Biochemist: A proline sits on a helix at this site, offering its nonpolar ring to a binder. What protein does it belong to?

Structural biologist: A pyridine nucleotide-disulphide oxidoreductase family protein from Clostridiaceae, possibly just one domain. The structures and binding effects here, however plausible, are computed rather than measured.

Biochemist: The target sequence is: MIKEKVLDLANHISNKKRGSKNEIKATDPEYMILELVVTNEMAEVALCMEIRKKVTAKEIAPLCGKALEETTKRLLELAEAGVCFVNQVDGIDIFWYDTWVPGIMEMMVNNKKNVKKYPQIARAFEAYGRVR

The starting minibinder, 94 residues long, is: SKDLDKIAKEFGLTKKEQKRYKKFVKKFGLDNLSDLIVKFIDSKDEDEKERLVKKSMKLLKDAYDNNDFDEDDYDIIALIMISLIGAFYKALNQ

Co-folded model of the target and the binder:
């Protein structure tokens, strides 16, 4: 079963739209990477972000129509999965995402449990490098 | 060099890719990168491998963030980062 919001997110990160000529499909490495570590609930929050735009959970929560507590949880999950960066500035967590390489690929090594659990992520990044 | 030969063998770099890697390292002053990658390749400690791959990735990301990359620079940094993540995943899944 395809995670529809995760497929939307694969397109979003790639600066593409589903239904367009150059859409990211569920058979593409971008979706294969994300679907292993991202839920639709996490993707709904990430879809409200823009590339290299630093945001707080307080700023994103109204944009995704979710409570602050849930938005914060999803952003922390996204950072743990390696999809976005997090840094703390004056006691406040600041989140953003970057390109696939460098960016998400670099962050994907930060969760050793995921690295061990999902060896297919490395193969998907290899496929990404061949087609992109 | 011996470092480049070892990296090329581990990452499966062609002669052309080896030349591009060497030029890339020199262009951005990344003299320490090859040493970090060789230490990563040689290490048998998972925690040490994790530290070395993170340090290597950070060095590469900092170079990307602080410099103007042409098309050749983008191609080689992506190749090296993909090779590093591939090697790290392989090491932890043995």
């Amino acid at each position: 079963m395809i995670k529809e919001k995760v497929l939307d997110l694969a397109n979003h990160i790639s600066n593409k739209k589903r239904g367009s000529k150059n859409e990211i499909k569920a058979t593409d490495p971008e979706y294969m990477i994300l679907e292993l570590v991202v839920t639709n609930e996490m993707a709904e929050v990430a879809l409200c972000m823009e590339i290299r735009k630093k945001v707080t959970a307080k700023e994103i929560a109204p944009l995704c129509g979710k409570a602050l507590e849930e938005t914060t949880k999803r952003l922390l999950e996204l950072a743990e999965a390696g999809v976005c960066f997090v840094n703390q500035v004056d006691g406040i967590d600041i989140f953003w995402y970057d390109t696939w390489v460098p960016g998400i690929m670099e962050m994907m090594v930060n969760n050793k449990k995921n690295v061990k659990k999902y060896p297919q992520i490395a193969r998907a990044f290899e496929a990404y490098g061949r087609v992109r | 060099s011996k470092d480049l030969d070892k990296i090329a063998k581990e990452f499966g770099l062609t002669k052309k890719e080896q030349k591009r890697y060497k030029k890339f390292v020199k262009k951005f002053g990344l003299d320490n990168l090859s040493d970090l990658i060789v230490k990563f390749i040689d290490s048998k400690d998972e925690d040490e491998k994790e530290r070395l791959v993170k340090k290597s990735m950070k060095l590469l990301k900092d170079a990307y963030d602080n410099n103007d990359f042409d098309e050749d620079d983008y191609d080689i940094i992506a190749l090296i980062m993909i090779s590093l993540i591939g090697a790290f995943y392989k090491a932890l899944n043995q």

How do they meet?

Structural biologist: Binder helices 4 and 5 cover that proline, P102, and the target's nonpolar M105, V109 and V115. Binder E46, D47 and E50 form salt bridges with target K112 and K116.

Biochemist: The first trial is K54->R + I77->T, in helices 4 and 5 respectively. What happens?

Structural biologist: Predicted affinity decreases sharply. K54 originally lies against target N110, and I77 against P102. Threonine offers the proline less nonpolar surface, but the variant has no reliable placement, so the cause is uncertain.

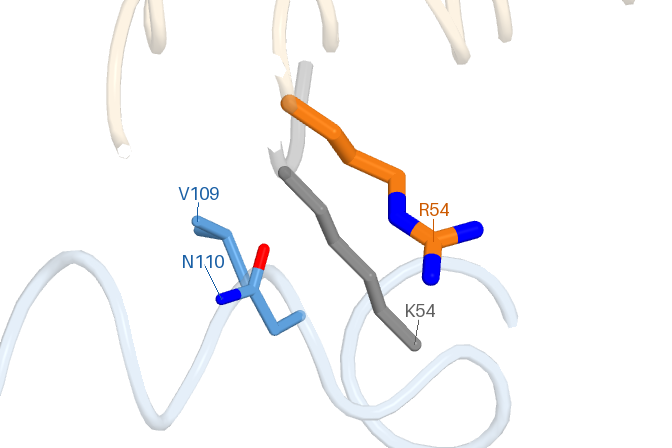
K54->R near target V109 and N110, with the old side chain gray, the new one orange and target residues blue. In every panel, a dashed line is a polar contact in that particular model; some don't hold up in repeat predictions, and the text doesn't count them.

Biochemist: And K61->S in helix 4 + A78->E in helix 5?

Structural biologist: That is predicted to bind much more weakly, with no dependable pose. Serine is probably too short for K61's salt bridge to target D98, while glutamate puts charge where alanine grazes nonpolar V101.

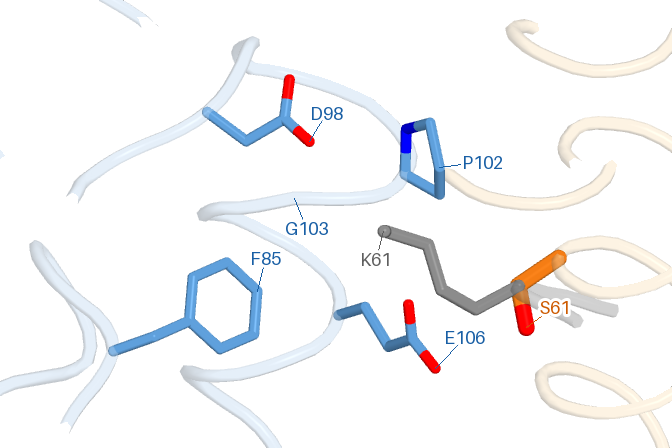
K61->S with target F85, D98, P102 and E106.

Biochemist: What about I77->L + A78->L + S83->A, all in helix 5?

Structural biologist: Predicted affinity increases, and this becomes the working design. L77 stays on target P102, while L78 settles against V101 and G129, plausibly filling space alanine leaves empty. Position 83 makes no lasting contact. Elsewhere, binder K54 gains a hydrogen bond to N110, and Y64 loses its bond to R52. No substitution can take the credit alone.

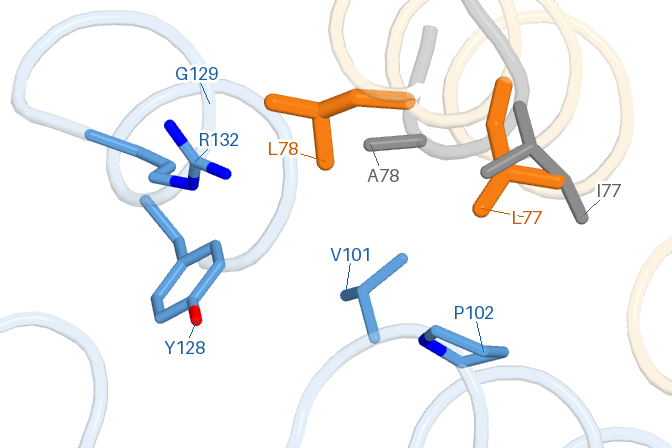
A78->L and I77->L with target V101, P102 and G129.

Biochemist: From there, K61->S + L77->Y + L78->Q?

Structural biologist: It is predicted to bind more weakly than the working design. Y77 keeps target P102 and hydrogen-bonds to E106, but S61 gives up F85, P102 and the D98 salt bridge. Q78 retains V101 without G129. The new hydrogen bond apparently cannot offset those losses.

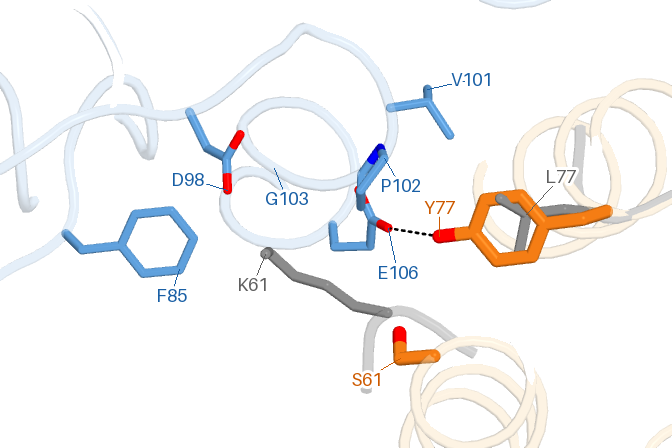
K61->S and L77->Y with target F85, D98, P102 and E106.

Biochemist: How about S1->G at the N-terminus + D62->K in helix 4?

Structural biologist: Predicted affinity decreases. Neither position steadily touches the target, before or after. Binder K54 loses its hydrogen bond to target N110, but the contacts offer no clear explanation.

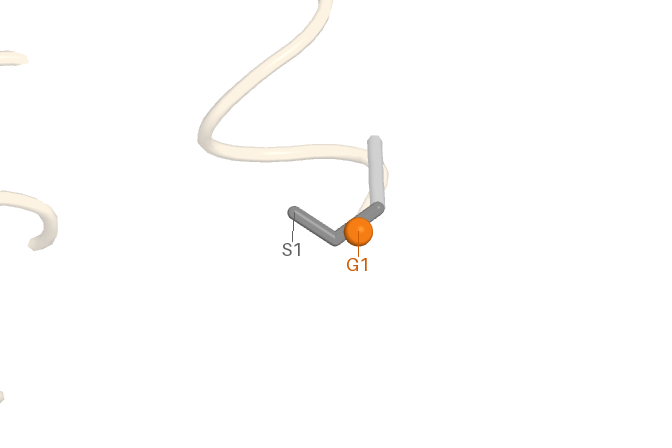
S1->G, with no target residue near enough to draw.

Biochemist: Next is E46->W + Y64->F, both in helix 4.

Structural biologist: The result is a large decrease in predicted affinity. Tryptophan loses E46's salt bridge to target K116 and finds no replacement partner. F64 rests on P102 as tyrosine does, so the missing charge is the likelier cause.

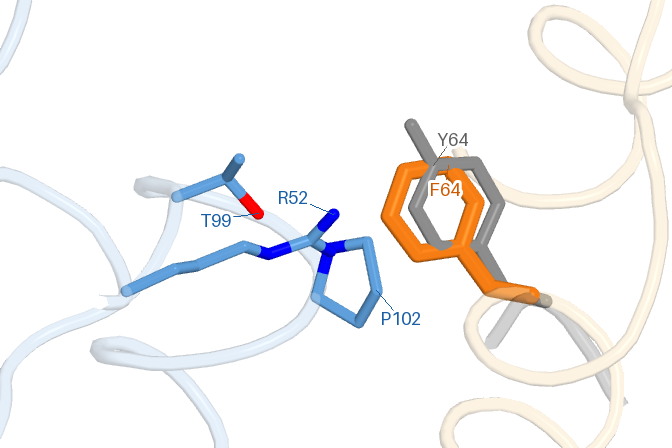
Y64->F with target R52, T99 and P102.

Biochemist: What do L77->A + Y89->L do in helix 5?

Structural biologist: The variant is predicted to bind far more weakly, and its placement is uncertain. In the working design, L77 covers target P102, and Y89 nestles among V115, Y118, P119, I121 and A122. Smaller side chains may leave both patches underfilled.

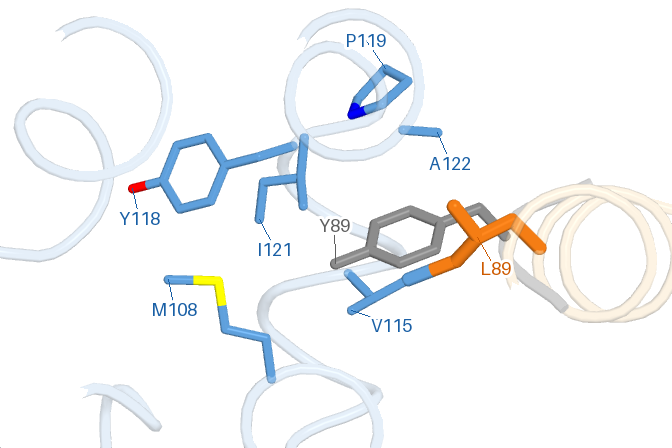
Y89->L with target V115, Y118, P119, I121 and A122.

Biochemist: And E50->D in helix 4 + D75->A in helix 5?

Structural biologist: Predicted affinity decreases greatly, and the binder adopts a different pose. E50's salt bridge to target K112 disappears, while position 75 has no regular partner either way. Aspartate keeps the charge but is a carbon shorter, so reach may matter.

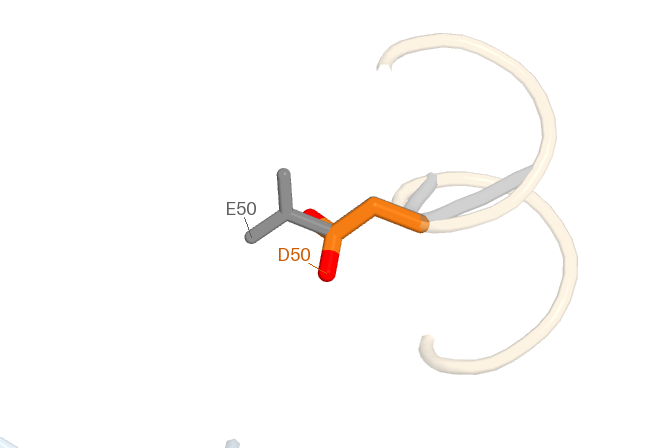
E50->D, with the old binder laid onto the new pose and no target residue near enough to draw.

Biochemist: Then F88->E + L92->F, late in helix 5?

Structural biologist: This pair is predicted to bind much more weakly, without a trustworthy pose. Glutamate replaces a ring lying on target V109 and V115, where burying charge would be costly. Phenylalanine may also crowd L92's place among K112, V115 and K116.

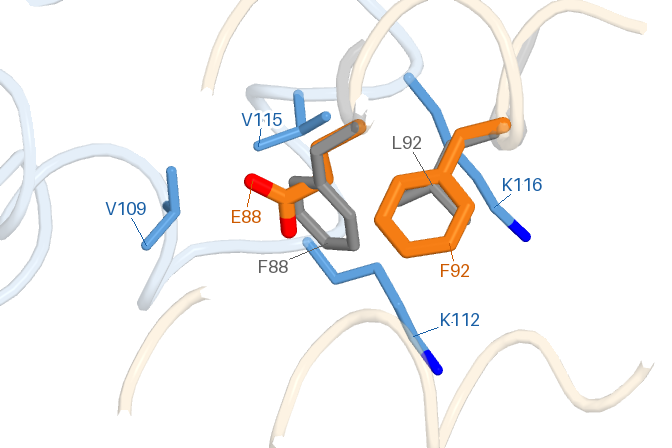
L92->F and F88->E with target V109, K112, V115 and K116, the variant laid onto the earlier pose.

Biochemist: What of L78->V + I85->A, also in helix 5?

Structural biologist: Predicted affinity decreases steeply. V78 touches target R132 instead of V101 and G129. A85 keeps V109 but loses isoleucine's contacts with M105 and F125, probably hollowing the nonpolar center. Binder E50's salt bridge to K112 goes too.

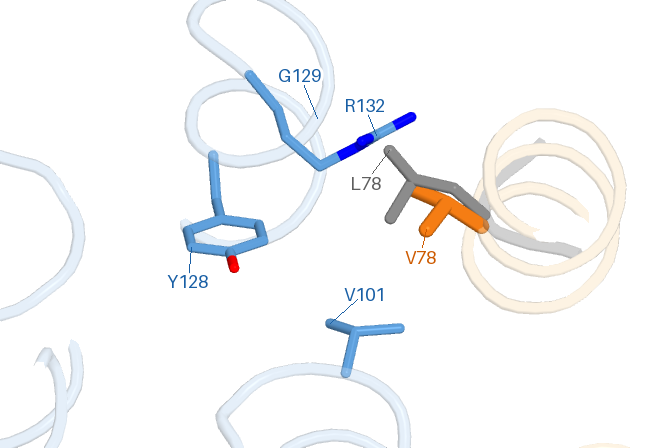
L78->V with target V101, G129 and R132.

Biochemist: How does E46->Q + L78->Y + Y89->M fare, across both helices?

Structural biologist: It is predicted to bind far more weakly. Y78 reaches target Y128 and R132, hydrogen-bonding to the Y128 backbone, and M89 trades Y118 and P119 for V109 and F125. However, neutral Q46 loses the K116 salt bridge, and binder D47 loses its bridge to K112. New contacts need not mean a better fit.

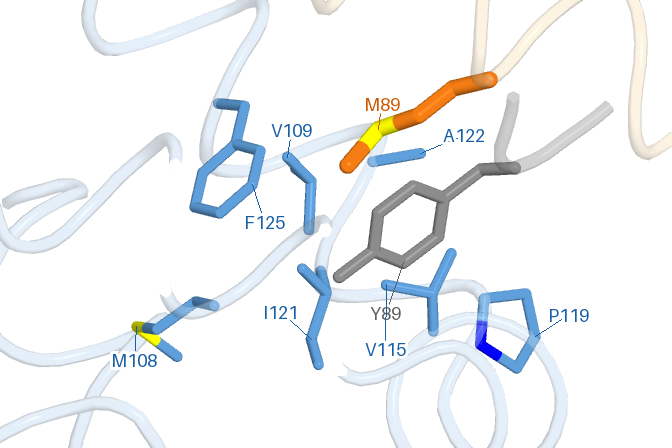
Y89->M with target V109, V115, P119 and F125.

Biochemist: And L78->F + I82->V, a turn apart in helix 5?

Structural biologist: Again predicted affinity decreases greatly, with no convincing placement. A rigid ring may fit poorly in leucine's spot by target V101 and G129, while valine shortens a side chain that meets M105 and E126.

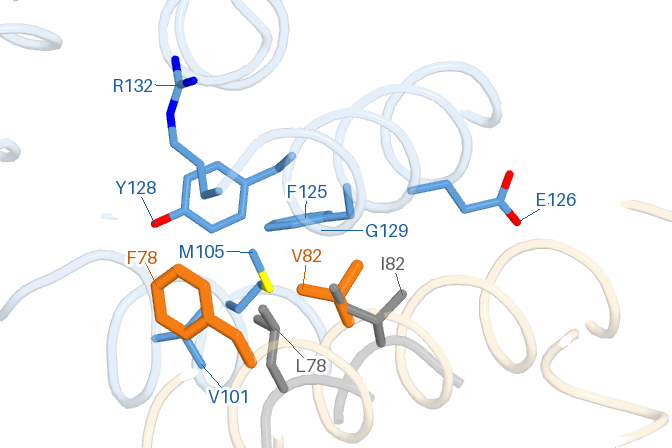
L78->F and I82->V with target V101, M105, E126 and G129.

Biochemist: What follows from E46->V + F88->L + Y89->D?

Structural biologist: The design is predicted to bind much more weakly, and no pose is reliable. Valine cannot form the salt bridge to target K116, leucine offers V109 and V115 less surface, and aspartate brings charge to the largely nonpolar patch around I121. Any of these could contribute.

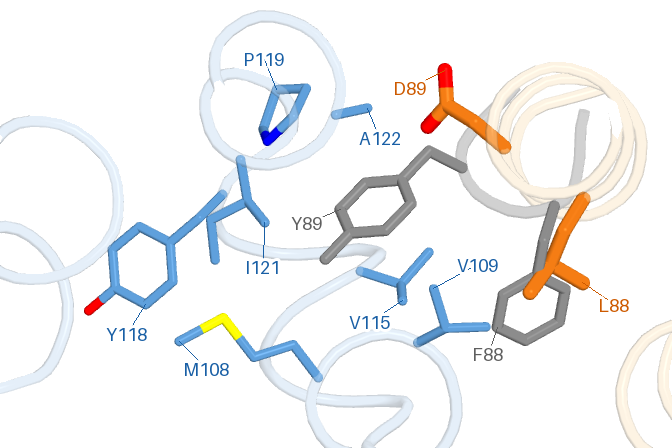
Y89->D and F88->L with target V109, V115, P119 and I121.

Biochemist: Now K54->E + K61->W in helix 4, plus M81->R in helix 5?

Structural biologist: There is a large decrease in predicted affinity, and the pose is unresolved. Position 54 reverses charge beside target V109 and N110, and tryptophan cannot form a salt bridge with D98. Arginine brings charge where M81 lies across V101, P102, M105 and E106, a mostly nonpolar stretch that probably suits methionine better.

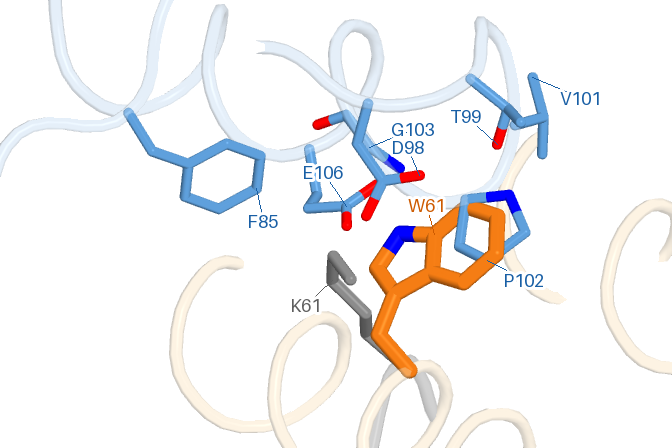
K61->W with target F85, D98, P102 and E106, the variant laid onto the earlier pose.

Biochemist: What about Y89->G in helix 5 + N93->Y in the terminal loop?

Structural biologist: Predicted affinity is essentially unchanged, and the working design stays. The pose shifts, leaving G89 only brushing the target and the salt bridges of binder E46, D47 and E50 broken. Where asparagine hydrogen-bonds to the target V115 backbone, Y93 instead lies against A122, R123 and E126. With binder Y74 reaching P102 and I82 reaching V101 and Y128, the new arrangement seems to compensate.

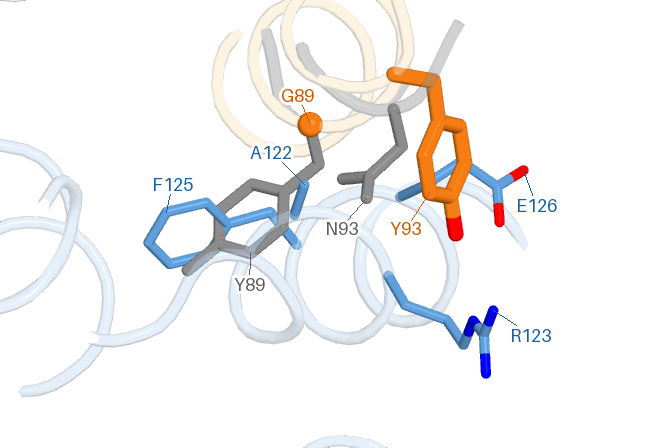
Y89->G and N93->Y with target A122, R123, F125 and E126, the old binder laid onto the new pose.

Biochemist: And F28->Y in helix 2 + K90->E in helix 5?

Structural biologist: This is predicted to bind more tightly, and both substitutions enter the working design. Neither position steadily contacts the target, and binder K54 even loses its hydrogen bond to N110. An effect on the binder's fold or charge is possible, but the contacts don't explain the gain.

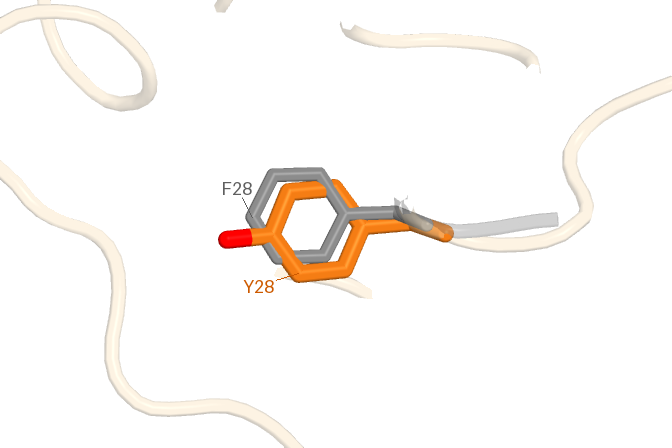
F28->Y, with no target residue near enough to draw.

Biochemist: On that background, D47->E + E50->D + L92->R?

Structural biologist: Predicted affinity decreases sharply, and the binder sits differently. Both helix 4 acids lose target K112 despite keeping their charges. R92 leaves leucine's place by K112, V115 and K116 and ends up near target K16, another positive residue. Altered reach and repulsion from the lysines are both plausible causes.

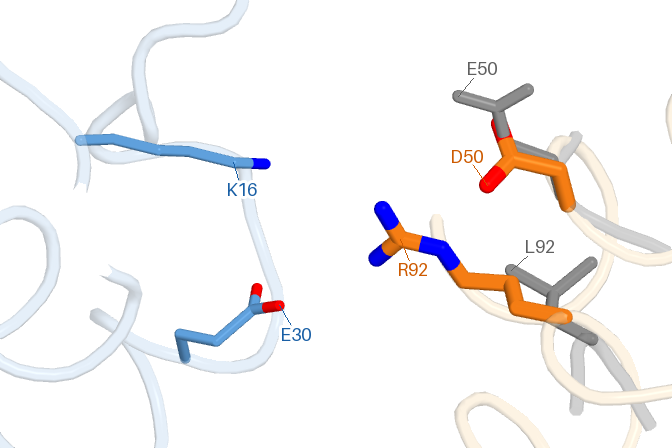
L92->R and E50->D with target K16 and E30, the old binder laid onto the new pose.

Biochemist: What about E46->A + D65->E in helix 4?

Structural biologist: That variant is predicted to bind far more weakly. Alanine forfeits the salt bridge to target K116, and E65, like aspartate, remains close to the negative D98. Binder L77 also slips off P102, and F88 off V115, suggesting a wider loosening.

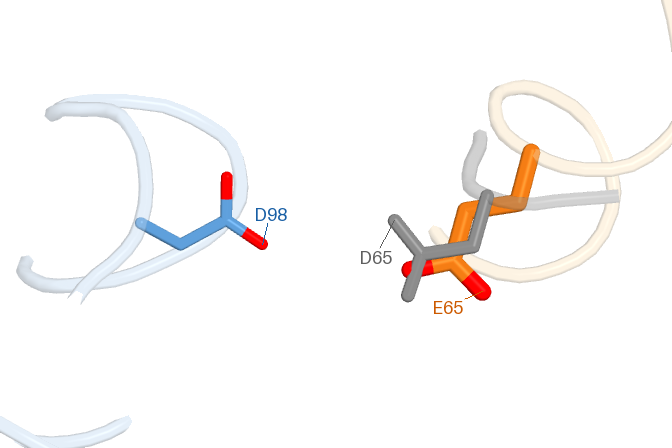
D65->E beside target D98.

Biochemist: And S1->G at the N-terminus + F88->Y in helix 5?

Structural biologist: Predicted affinity increases, so both are kept. Y88 preserves the ring's contacts with target V109 and V115, and G1 remains without a target partner. Glycine also appears in the weaker variant with D62->K, which hints at tyrosine as the contributor, but neither is isolated and no new contact accounts for the gain.

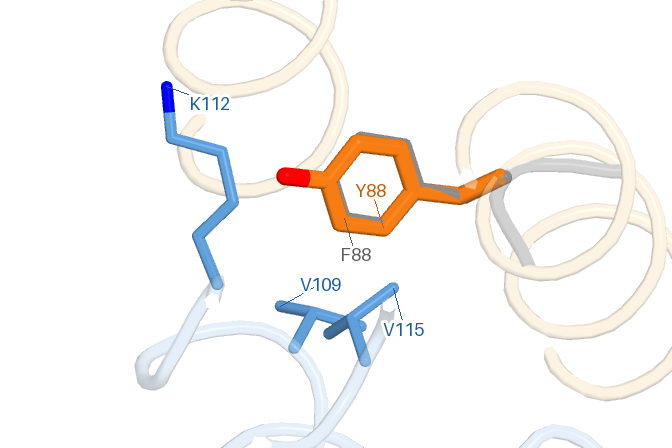
F88->Y with target V109, K112 and V115.

Biochemist: Which design is best overall?

Structural biologist: That last one, carrying S1->G + F28->Y + I77->L + A78->L + S83->A + F88->Y + K90->E. It is predicted to bind much more tightly than the start, with a confidently modelled interface.

Its sequence is: GKDLDKIAKEFGLTKKEQKRYKKFVKKYGLDNLSDLIVKFIDSKDEDEKERLVKKSMKLLKDAYDNNDFDEDDYDILLLIMIALIGAYYEALNQ

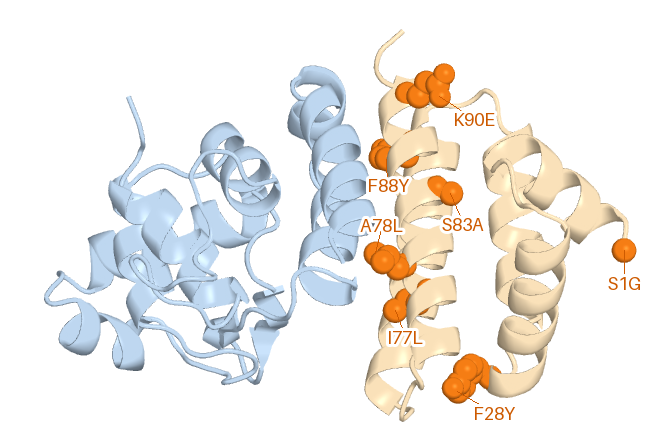
The final complex, with the target pale blue, the binder pale orange and side chains that differ from the start as orange spheres.

Biochemist: So what does this target want from a binder?

Structural biologist: The predictions favor a well-filled nonpolar face on helix 5: leucines at 77 and 78 against target P102 and V101, then M81, I82 and I85 around M105. Further along, they favor an aromatic ring at 88 over target V109 and V115, Y89 by P119 and I121, and L92 beside K112 and K116. On helix 4, they favor E46 for target K116, D47 and E50 for K112, and K61 for D98. A shifted pose manages comparably without Y89 or those acidic bridges, so this advice belongs to the final arrangement.

Since substitutions come in groups, the warnings are inferences: avoid charge or smaller side chains in the nonpolar center, larger rings at 78, an uncharged residue at 46, a shorter acid at 50 and loss of the lysine at 61.